Residue replacements in a nanobody designed against ZapC

The target is ZapC, a cell division protein from Gammaproteobacteria. The site comprises strands and their connecting turn, a neighboring helix and nearby loops.

Target sequence: MLTPSEQWTWHYCPQKDRLLLEIDDQLQFCSDLSGANLHSRIQQQPFSLEEAESYWRFHDALLPVISDDALRLELTLHALANRYRQLSAHKSWYFATQRSQDSGLYQLVQLQGKDTITALVVASDLECVECLLLEAGESLAGKLLARSTVIRVLRNRATPIEQDVNLARTA

Starting nanobody: EVQLVESGGGLVQPGRSLTLSCAASGSISDLDVLGWYRQAPGKQRELVAAIILGFFLYADSVKGRFTISRDNAKNSIYLQMNSLRPEDTALYYCARADGAGSTDIYWGQGTQVTVSS

A model of the two together, with the target as the first chain:
């Protein structure tokens, strides 16, 4: 299991057009954030104490439902990368309206497209949550959504769930 | 059973670029480690680059010059080699290691890259 350190460094790579995390001399993580999806094309942003705390909070939220260590690490890092994402329009029409329930950062939720999709809340504001998809599935619009996609929706699309579902066993 | 077939090697001048391709004949899991190794005459086989999920691993000697990528739809991995140097001359092997805890590594036959004036 990797332990975050101040030597972990985010930077935008123009060649890949992606935000990367440099973990050590040889190992890097490539997020799904292109330059167009970023607040700014940051250079050499070291890991903060707040990011280290969020890393463990996201990791612990995924532990009951993602048993594969490499996949859990990847999803944790996709969740963390979201702090650098430029705010986008919500796509609430992808999912059915459900009964209003509180959901927030670090919680597991279900989104009801044509498929039921389990997701992790990675950001939250008064009206919306941003959900990292933990599995692939089809939206109400018929679009196939990939695992690790982050989708912003109104709160009435996300229903909190119990954390004992293990998604990695279906791989 | 997975078989790996490399292509794209050849003779190139220093400073030029090559792209190596590796096609797999069987199914590749997202959790498999896929990579490129190379072996120069008289030297041990060494890791060049590897990929698993969104993680990329590069040998120090090639970082910044080489890029590994994967196309799951084509069941293939690639190695883009830029700014080639004579010391990159080697037989390049595509490799796969199962993510299920197997110690077995599946190797391709290799493709020769020669960087010379």
């Amino acid at each position: 299991m990797l332990t975050p350190s101040e030597q972990w460094t985010w930077h935008y790579c123009p060649q890949k057009d992606r935000l990367l995390l440099e973990i050590d001399d040889q190992l890097q993580f490539c997020s799904d954030l292109s330059g167009a999806n970023l607040h700014s094309r940051i250079q050499q942003q070291p890991f903060s104490l707040e990011e280290a705390e969020s890393y463990w909070r996201f990791h612990d939220a995924l532990l009951p439902v993602i048993s594969d260590d490499a996949l859990r690490l990847e999803l944790t890092l996709h969740a963390l990368a979201n702090r650098y994402r430029q705010l986008s329009a919500h796509k609430s029409w992808y999912f059915a309206t459900q009964r209003s329930q509180d959901s927030g950062l670090y919680q597991l939720v279900q989104l009801q497209g044509k498929d039921t999709i389990t997701a992790l809340v990675v950001a939250s504001d008064l009206e919306c949550v941003e959900c990292l998809l933990l599995e692939a599935g089809e939206s109400l619009a018929g679009k196939l959504l990939a695992r690790s996609t982050v989708i912003r929706v109104l709160r009435n699309r996300a229903t909190p769930i119990e954390q004992d579902v293990n998604l990695a066993r279906t791989a | 059973e997975v078989q790996l077939v490399e292509s794209g090697g050849g003779l190139v001048q220093p400073g030029r670029s090559l792209t190596l391709s590796c096609a797999a004949s069987g199914s590749i899991s997202d959790l498999d480690v896929l990579g490129w190794y190379r072996q120069a005459p008289g030297k041990q086989r060494e890791l060049v680059a590897a990929i698993i999920l969104g993680f990329f691993l590069y040998a120090d000697s090639v970082k910044g010059r080489f890029t590994i990528s994967r196309d799951n739809a084509k069941n293939s991995i690639y190695l883009q080699m830029n700014s080639l140097r004579p010391e990159d001359t080697a037989l390049y092997y595509c490799a796969r290691a199962d993510g299920a805890g197997s110690t077995d590594i599946y190797w391709g036959q290799g493709t020769q890259v020669t960087v010379s004036s």

All structures and binding changes here are computational predictions, not observations. Numbering is sequential along each chain rather than by an antibody scheme. Each design makes replacements in the baseline, the best nanobody so far.

The first design carries Phe55→Glu in CDR2, where the phenylalanine contacts target Ile23, Leu27 and Phe29 on the strands and Leu73, Glu74 and Leu77 on the helix. Predicted affinity falls sharply. No reliable bound structure emerges, plausibly because a carboxylate is costly to bury in a hydrophobic pocket beside another acid.

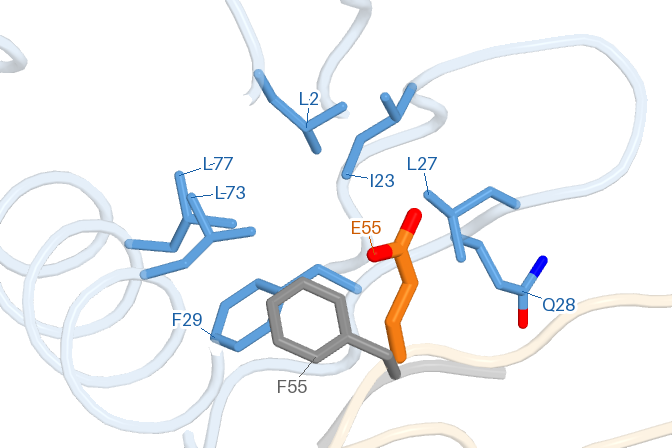
Phe55→Glu overlaid on the earlier pose, with the old side chain gray, the new one orange, and target residues including Ile23, Phe29 and Leu73 blue. Each close-up shows one of several predicted models, with close polar atoms joined by dashes; the text goes by what most predictions agree on, which may be fewer bonds.

Leu57→Lys changes a CDR2 residue lying against target Gln26 and Leu27. The design ranks higher and becomes the baseline. Lysine retains the Gln26 contact, while both it and binder Phe55 lose target Leu27. A positive charge may suit the acidic residues around this turn, but the contacts do not explain the gain.

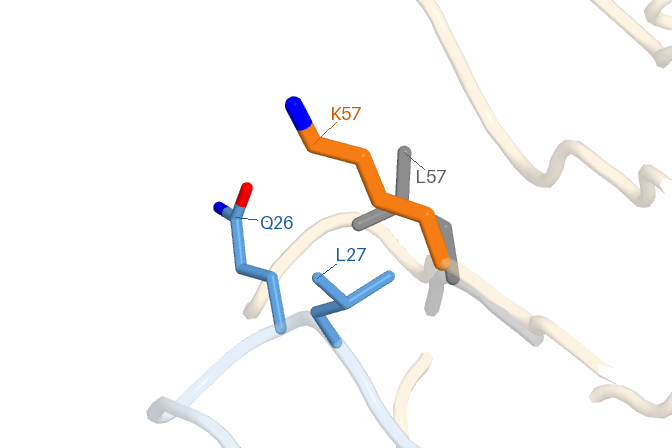
Leu57→Lys beside target Gln26 and Leu27.

Phe55→Leu replaces the ring contacting target Ile23, Phe29, Leu73, Glu74 and Leu77 with a smaller, aliphatic group. Predicted binding is greatly reduced. The nanobody cannot be placed with confidence, suggesting that hydrophobicity alone does not satisfy this pocket.

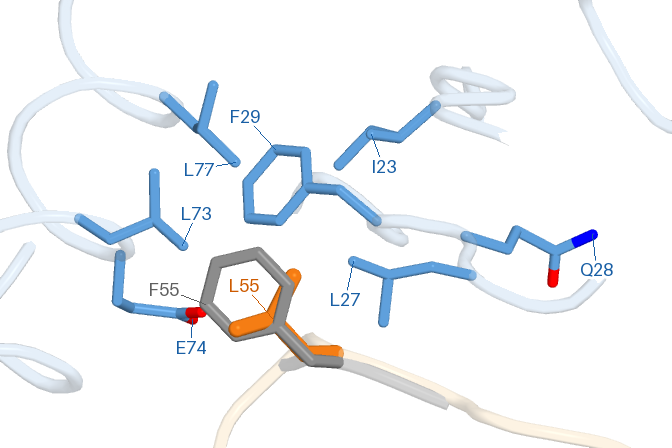
Phe55→Leu among target Ile23, Phe29, Leu73 and Leu77.

Gly54→Ser adds a side chain in CDR2, where the glycine backbone hydrogen-bonds to target Glu74 and the backbone of Cys30. Predicted affinity rises markedly, and the replacement is kept. Serine preserves both bonds, rests against target Phe29 and adds its own hydrogen bond to Glu74. Its hydroxyl appears to reach a polar partner without crowding the paired backbones.

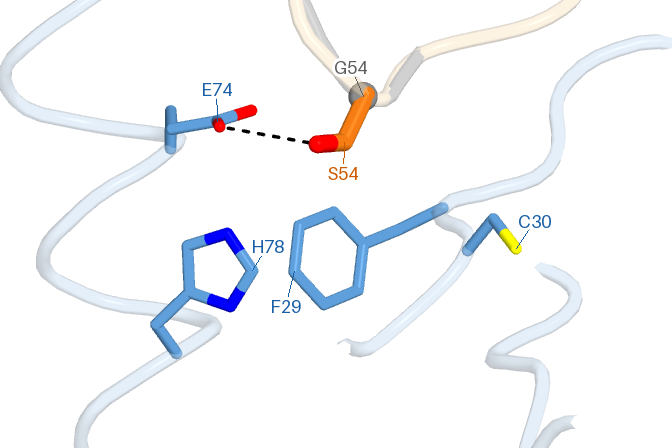
Gly54→Ser with target Phe29, Cys30, Glu74 and His78.

Lys57→Leu + Ala100→Val alters the lysine touching target Gln26 and a CDR3 alanine with no persistent target contact. This design scores above the baseline, and both replacements carry forward. Binder Leu57 and Phe55 regain target Leu27, while the valine only grazes target Ala70. Added nonpolar contact may help, but neither replacement can be credited alone, particularly as lysine was favored earlier.

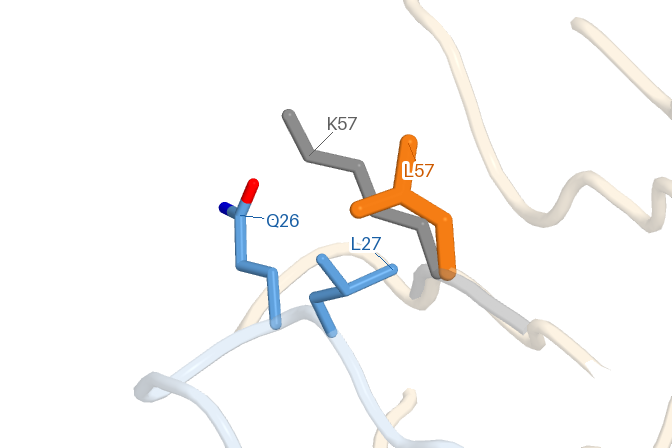
Lys57→Leu beside target Gln26 and Leu27.

In Ser54→Ile + Ala59→Gln, the outgoing serine engages target Phe29, Cys30 and Glu74, and the CDR2 alanine just brushes Gln26. Predicted affinity decreases steeply, with no dependable binding geometry. A branched side chain lacking the hydroxyl may fit poorly at position 54, although the glutamine could contribute.

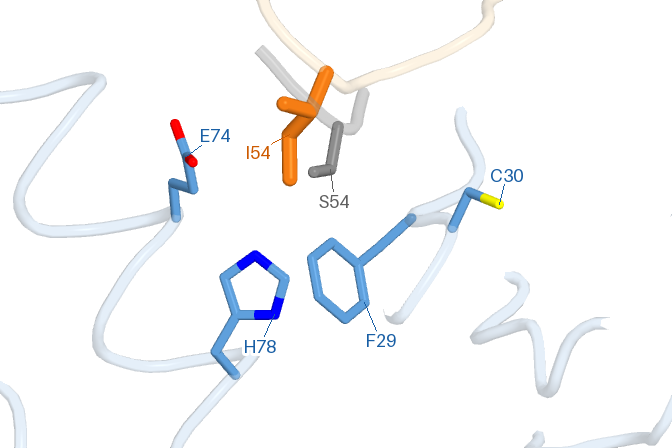
Ser54→Ile with target Phe29, Cys30, Glu74 and His78.

Asp30→Trp replaces the CDR1 residue that forms a salt bridge with target Arg147. The design ranks much lower. Tryptophan lies against target Leu71 and Arg147, but this packing apparently cannot repay the loss of the charge pair.

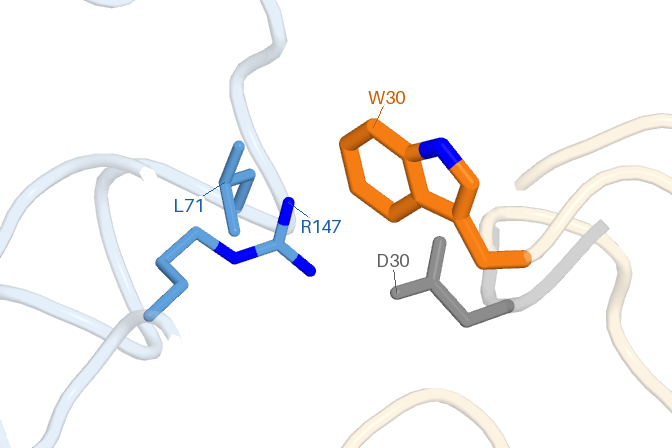
Asp30→Trp near target Leu71 and Arg147.

Phe55→Gly + Tyr58→Phe removes the ring between the target's strands and helix, along with the hydroxyl of a CDR2 tyrosine whose backbone pairs with target Gln26. Predicted binding is strongly reduced, and the bound arrangement becomes uncertain. The emptied pocket is the likelier cause, since phenylalanine at position 58 could still make a backbone bond.

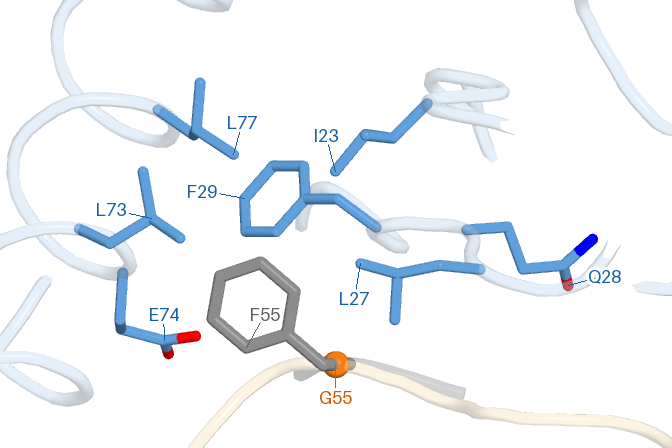
Phe55→Gly overlaid on the earlier pose, among target Ile23, Phe29, Leu73 and Leu77.

Leu53→Tyr + Ser54→Glu changes a CDR2 leucine resting on target Ala70, Leu71 and Glu74, and the serine bonded to Cys30 and Glu74. The pair scores far below the baseline and yields no trustworthy complex. Crowding by either larger residue, or repulsion between the new glutamate and target Glu74, could be responsible.

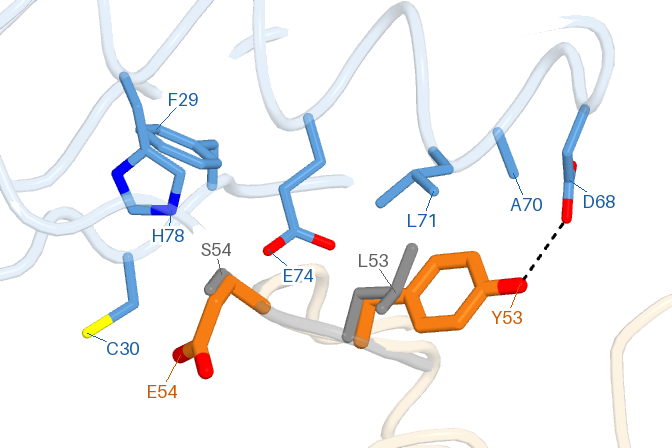
Leu53→Tyr + Ser54→Glu with target Phe29, Cys30, Ala70, Leu71 and Glu74.

Phe55→Asn + Leu57→Lys replaces the pocket-filling ring and the leucine against target Gln26 and Leu27. Predicted affinity falls a long way, and the nanobody's placement is unresolved. Because the lysine alone helped an earlier baseline, suspicion rests on the small, polar asparagine in nonpolar surroundings.

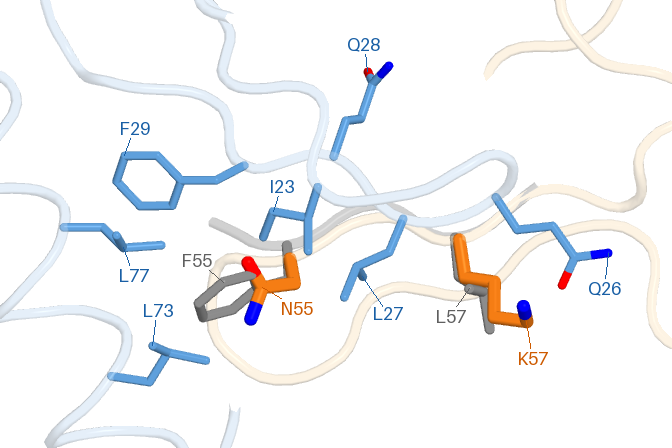
Phe55→Asn + Leu57→Lys overlaid on the earlier pose, with target Gln26, Leu27, Phe29 and Leu73.

Ala59→His enlarges a residue that scarcely reaches target Gln26. Predicted binding is essentially unchanged, so alanine stays. Histidine makes the same marginal contact, and binder Lys63 now meets target Gln28. Position 59 probably lies too near the rim for this change to matter.

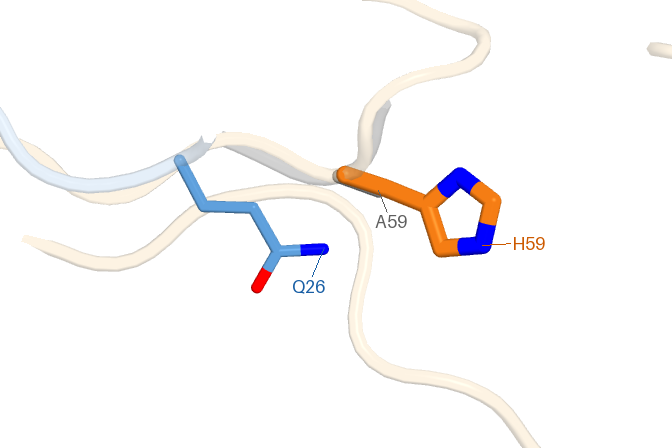
Ala59→His beside target Gln26.

Phe55→Leu recurs on the baseline containing Ser54, Leu57 and Val100, where the ring touches target Ile23, Leu27, Phe29, Leu73, Glu74 and Leu77. Predicted affinity decreases. This time a bound structure is modelled, with leucine reaching only Phe29 and Leu73, while binder Lys63 gains packing against target Asp25. Leucine seems to underfill the pocket.

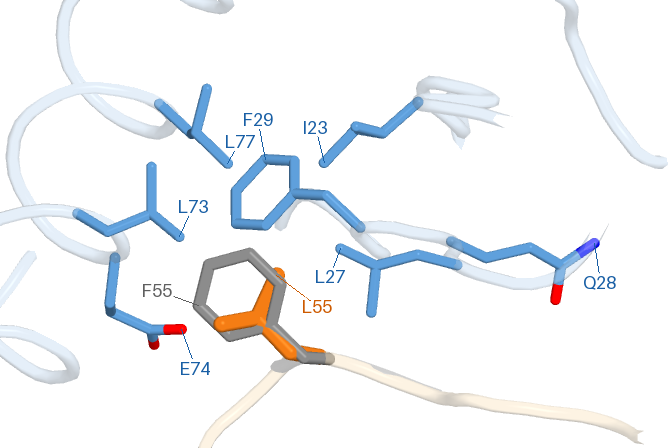
Phe55→Leu with target Ile23, Leu27, Phe29, Leu73 and Leu77.

Phe56→Asp changes a CDR2 residue that covers target Cys30 and pairs its backbone with Gln28. The design ranks lower. Aspartate keeps the backbone bond, contacts Gln28 and forms a salt bridge with target Lys16, but leaves Cys30. Elsewhere, binder Ser54, Tyr58 and Asp60 add contacts, while Leu57 loses target Leu27. The gains apparently do not offset the lost nonpolar packing.

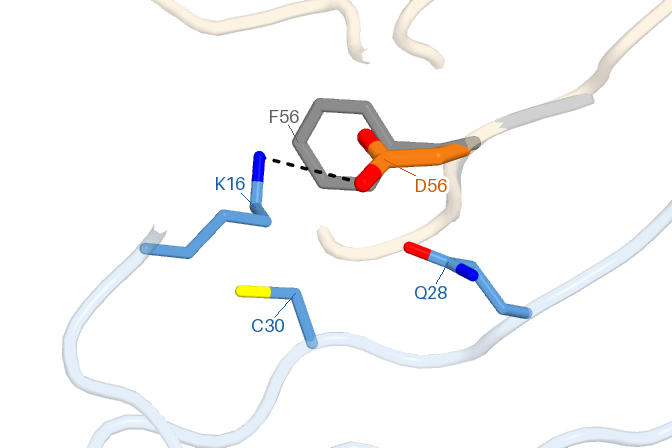
Phe56→Asp near target Lys16, Gln28 and Cys30.

Phe56→Ala trims the same ring over target Cys30 to a methyl group. Predicted binding is reduced. The backbone bond to target Gln28 survives and binder Asp60 gains a hydrogen bond to target Gln26, but the Cys30 contact disappears. Together, the two replacements at position 56 suggest that the ring itself contributes.

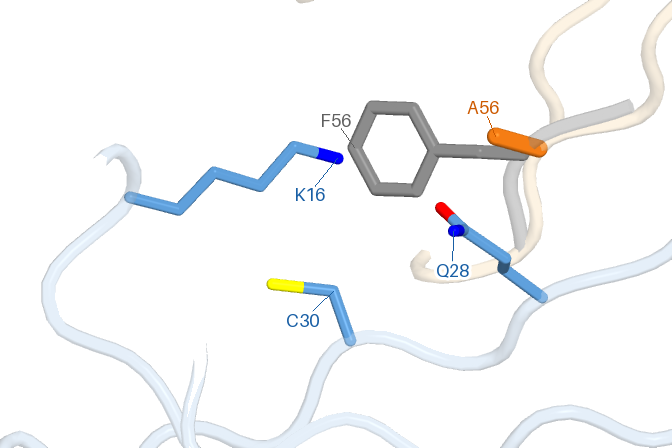
Phe56→Ala near target Lys16, Gln28 and Cys30.

Leu53→Val + Ser54→Arg shortens the leucine on the target helix and lengthens the residue tucked against target Phe29, Cys30 and Glu74. The result scores far below the baseline, without a convincing docked structure. Arginine may be too bulky despite a charge complementary to Glu74, and valine may lose helix contact; their effects are not separated.

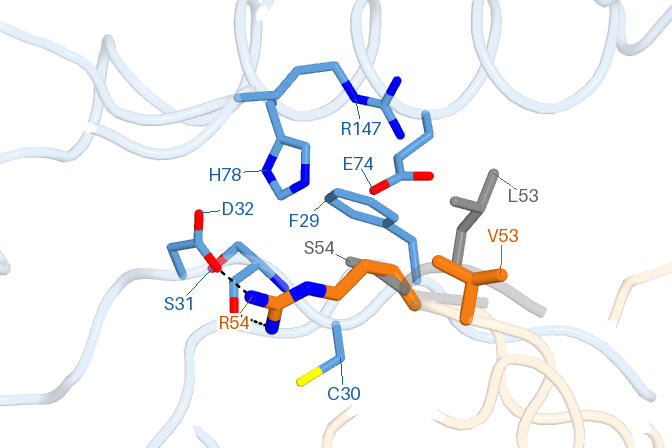
Leu53→Val + Ser54→Arg with target residues including Phe29, Cys30, Asp32 and Glu74.

Leu57→Phe puts a ring where leucine meets target Gln26 and Leu27. Predicted affinity holds about level, and leucine is retained. Phenylalanine touches only Gln26, while binder Asp60 and Lys63 gain contacts with target Gln26 and Asp25, respectively. These shifts may roughly cancel.

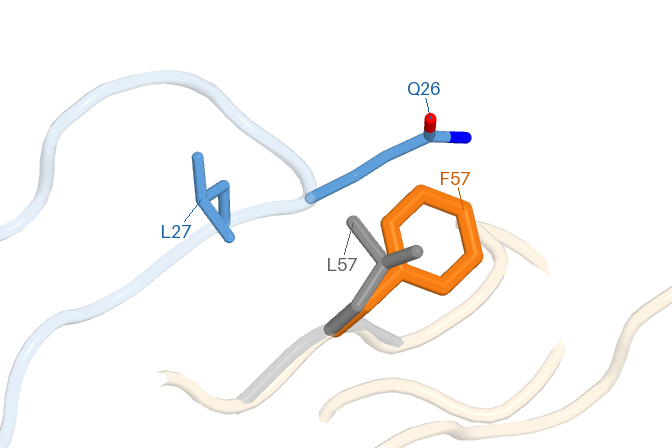
Leu57→Phe beside target Gln26 and Leu27.

The best design overall carries Gly54→Ser + Ala100→Val, with position 57 back at leucine. It ranks far higher than the starting nanobody, and its interface is predicted with confidence.

Final nanobody: EVQLVESGGGLVQPGRSLTLSCAASGSISDLDVLGWYRQAPGKQRELVAAIILSFFLYADSVKGRFTISRDNAKNSIYLQMNSLRPEDTALYYCARADGVGSTDIYWGQGTQVTVSS

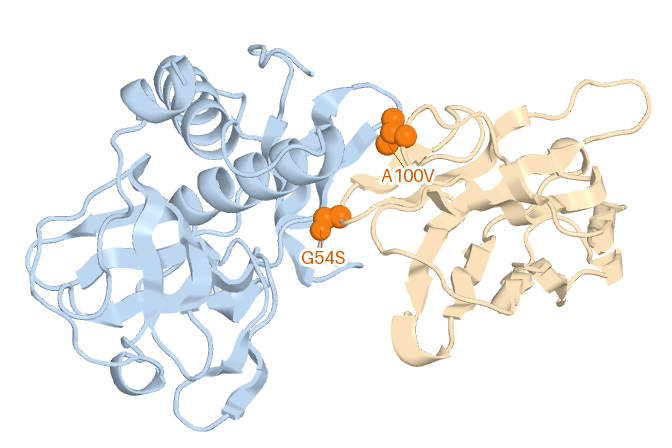
The final complex, with ZapC pale blue, the nanobody pale orange, and the Ser54 and Val100 side chains as orange spheres.

The predictions favor a binder whose CDR2 runs along a target strand, pairing the backbones of positions 54, 56 and 58 with target Cys30, Gln28 and Gln26. On the binder, they favor a small hydrogen-bonding serine at 54, phenylalanine filling the hydrophobic pocket at 55, another phenylalanine over target Cys30 at 56, and aspartate at 30 facing target Arg147. Binder Leu53 on the helix and Lys63, paired with target Glu22, also belong to the modelled interface, though neither is varied alone. Position 57 accepts varied side chains, position 59 tolerates histidine, and the separate contribution of Val100 is unknown. The predictions argue against smaller or polar residues at 55, removing the ring at 56, trading the CDR1 salt bridge for bulk and, on the evidence of paired replacements only, large or branched side chains at 54.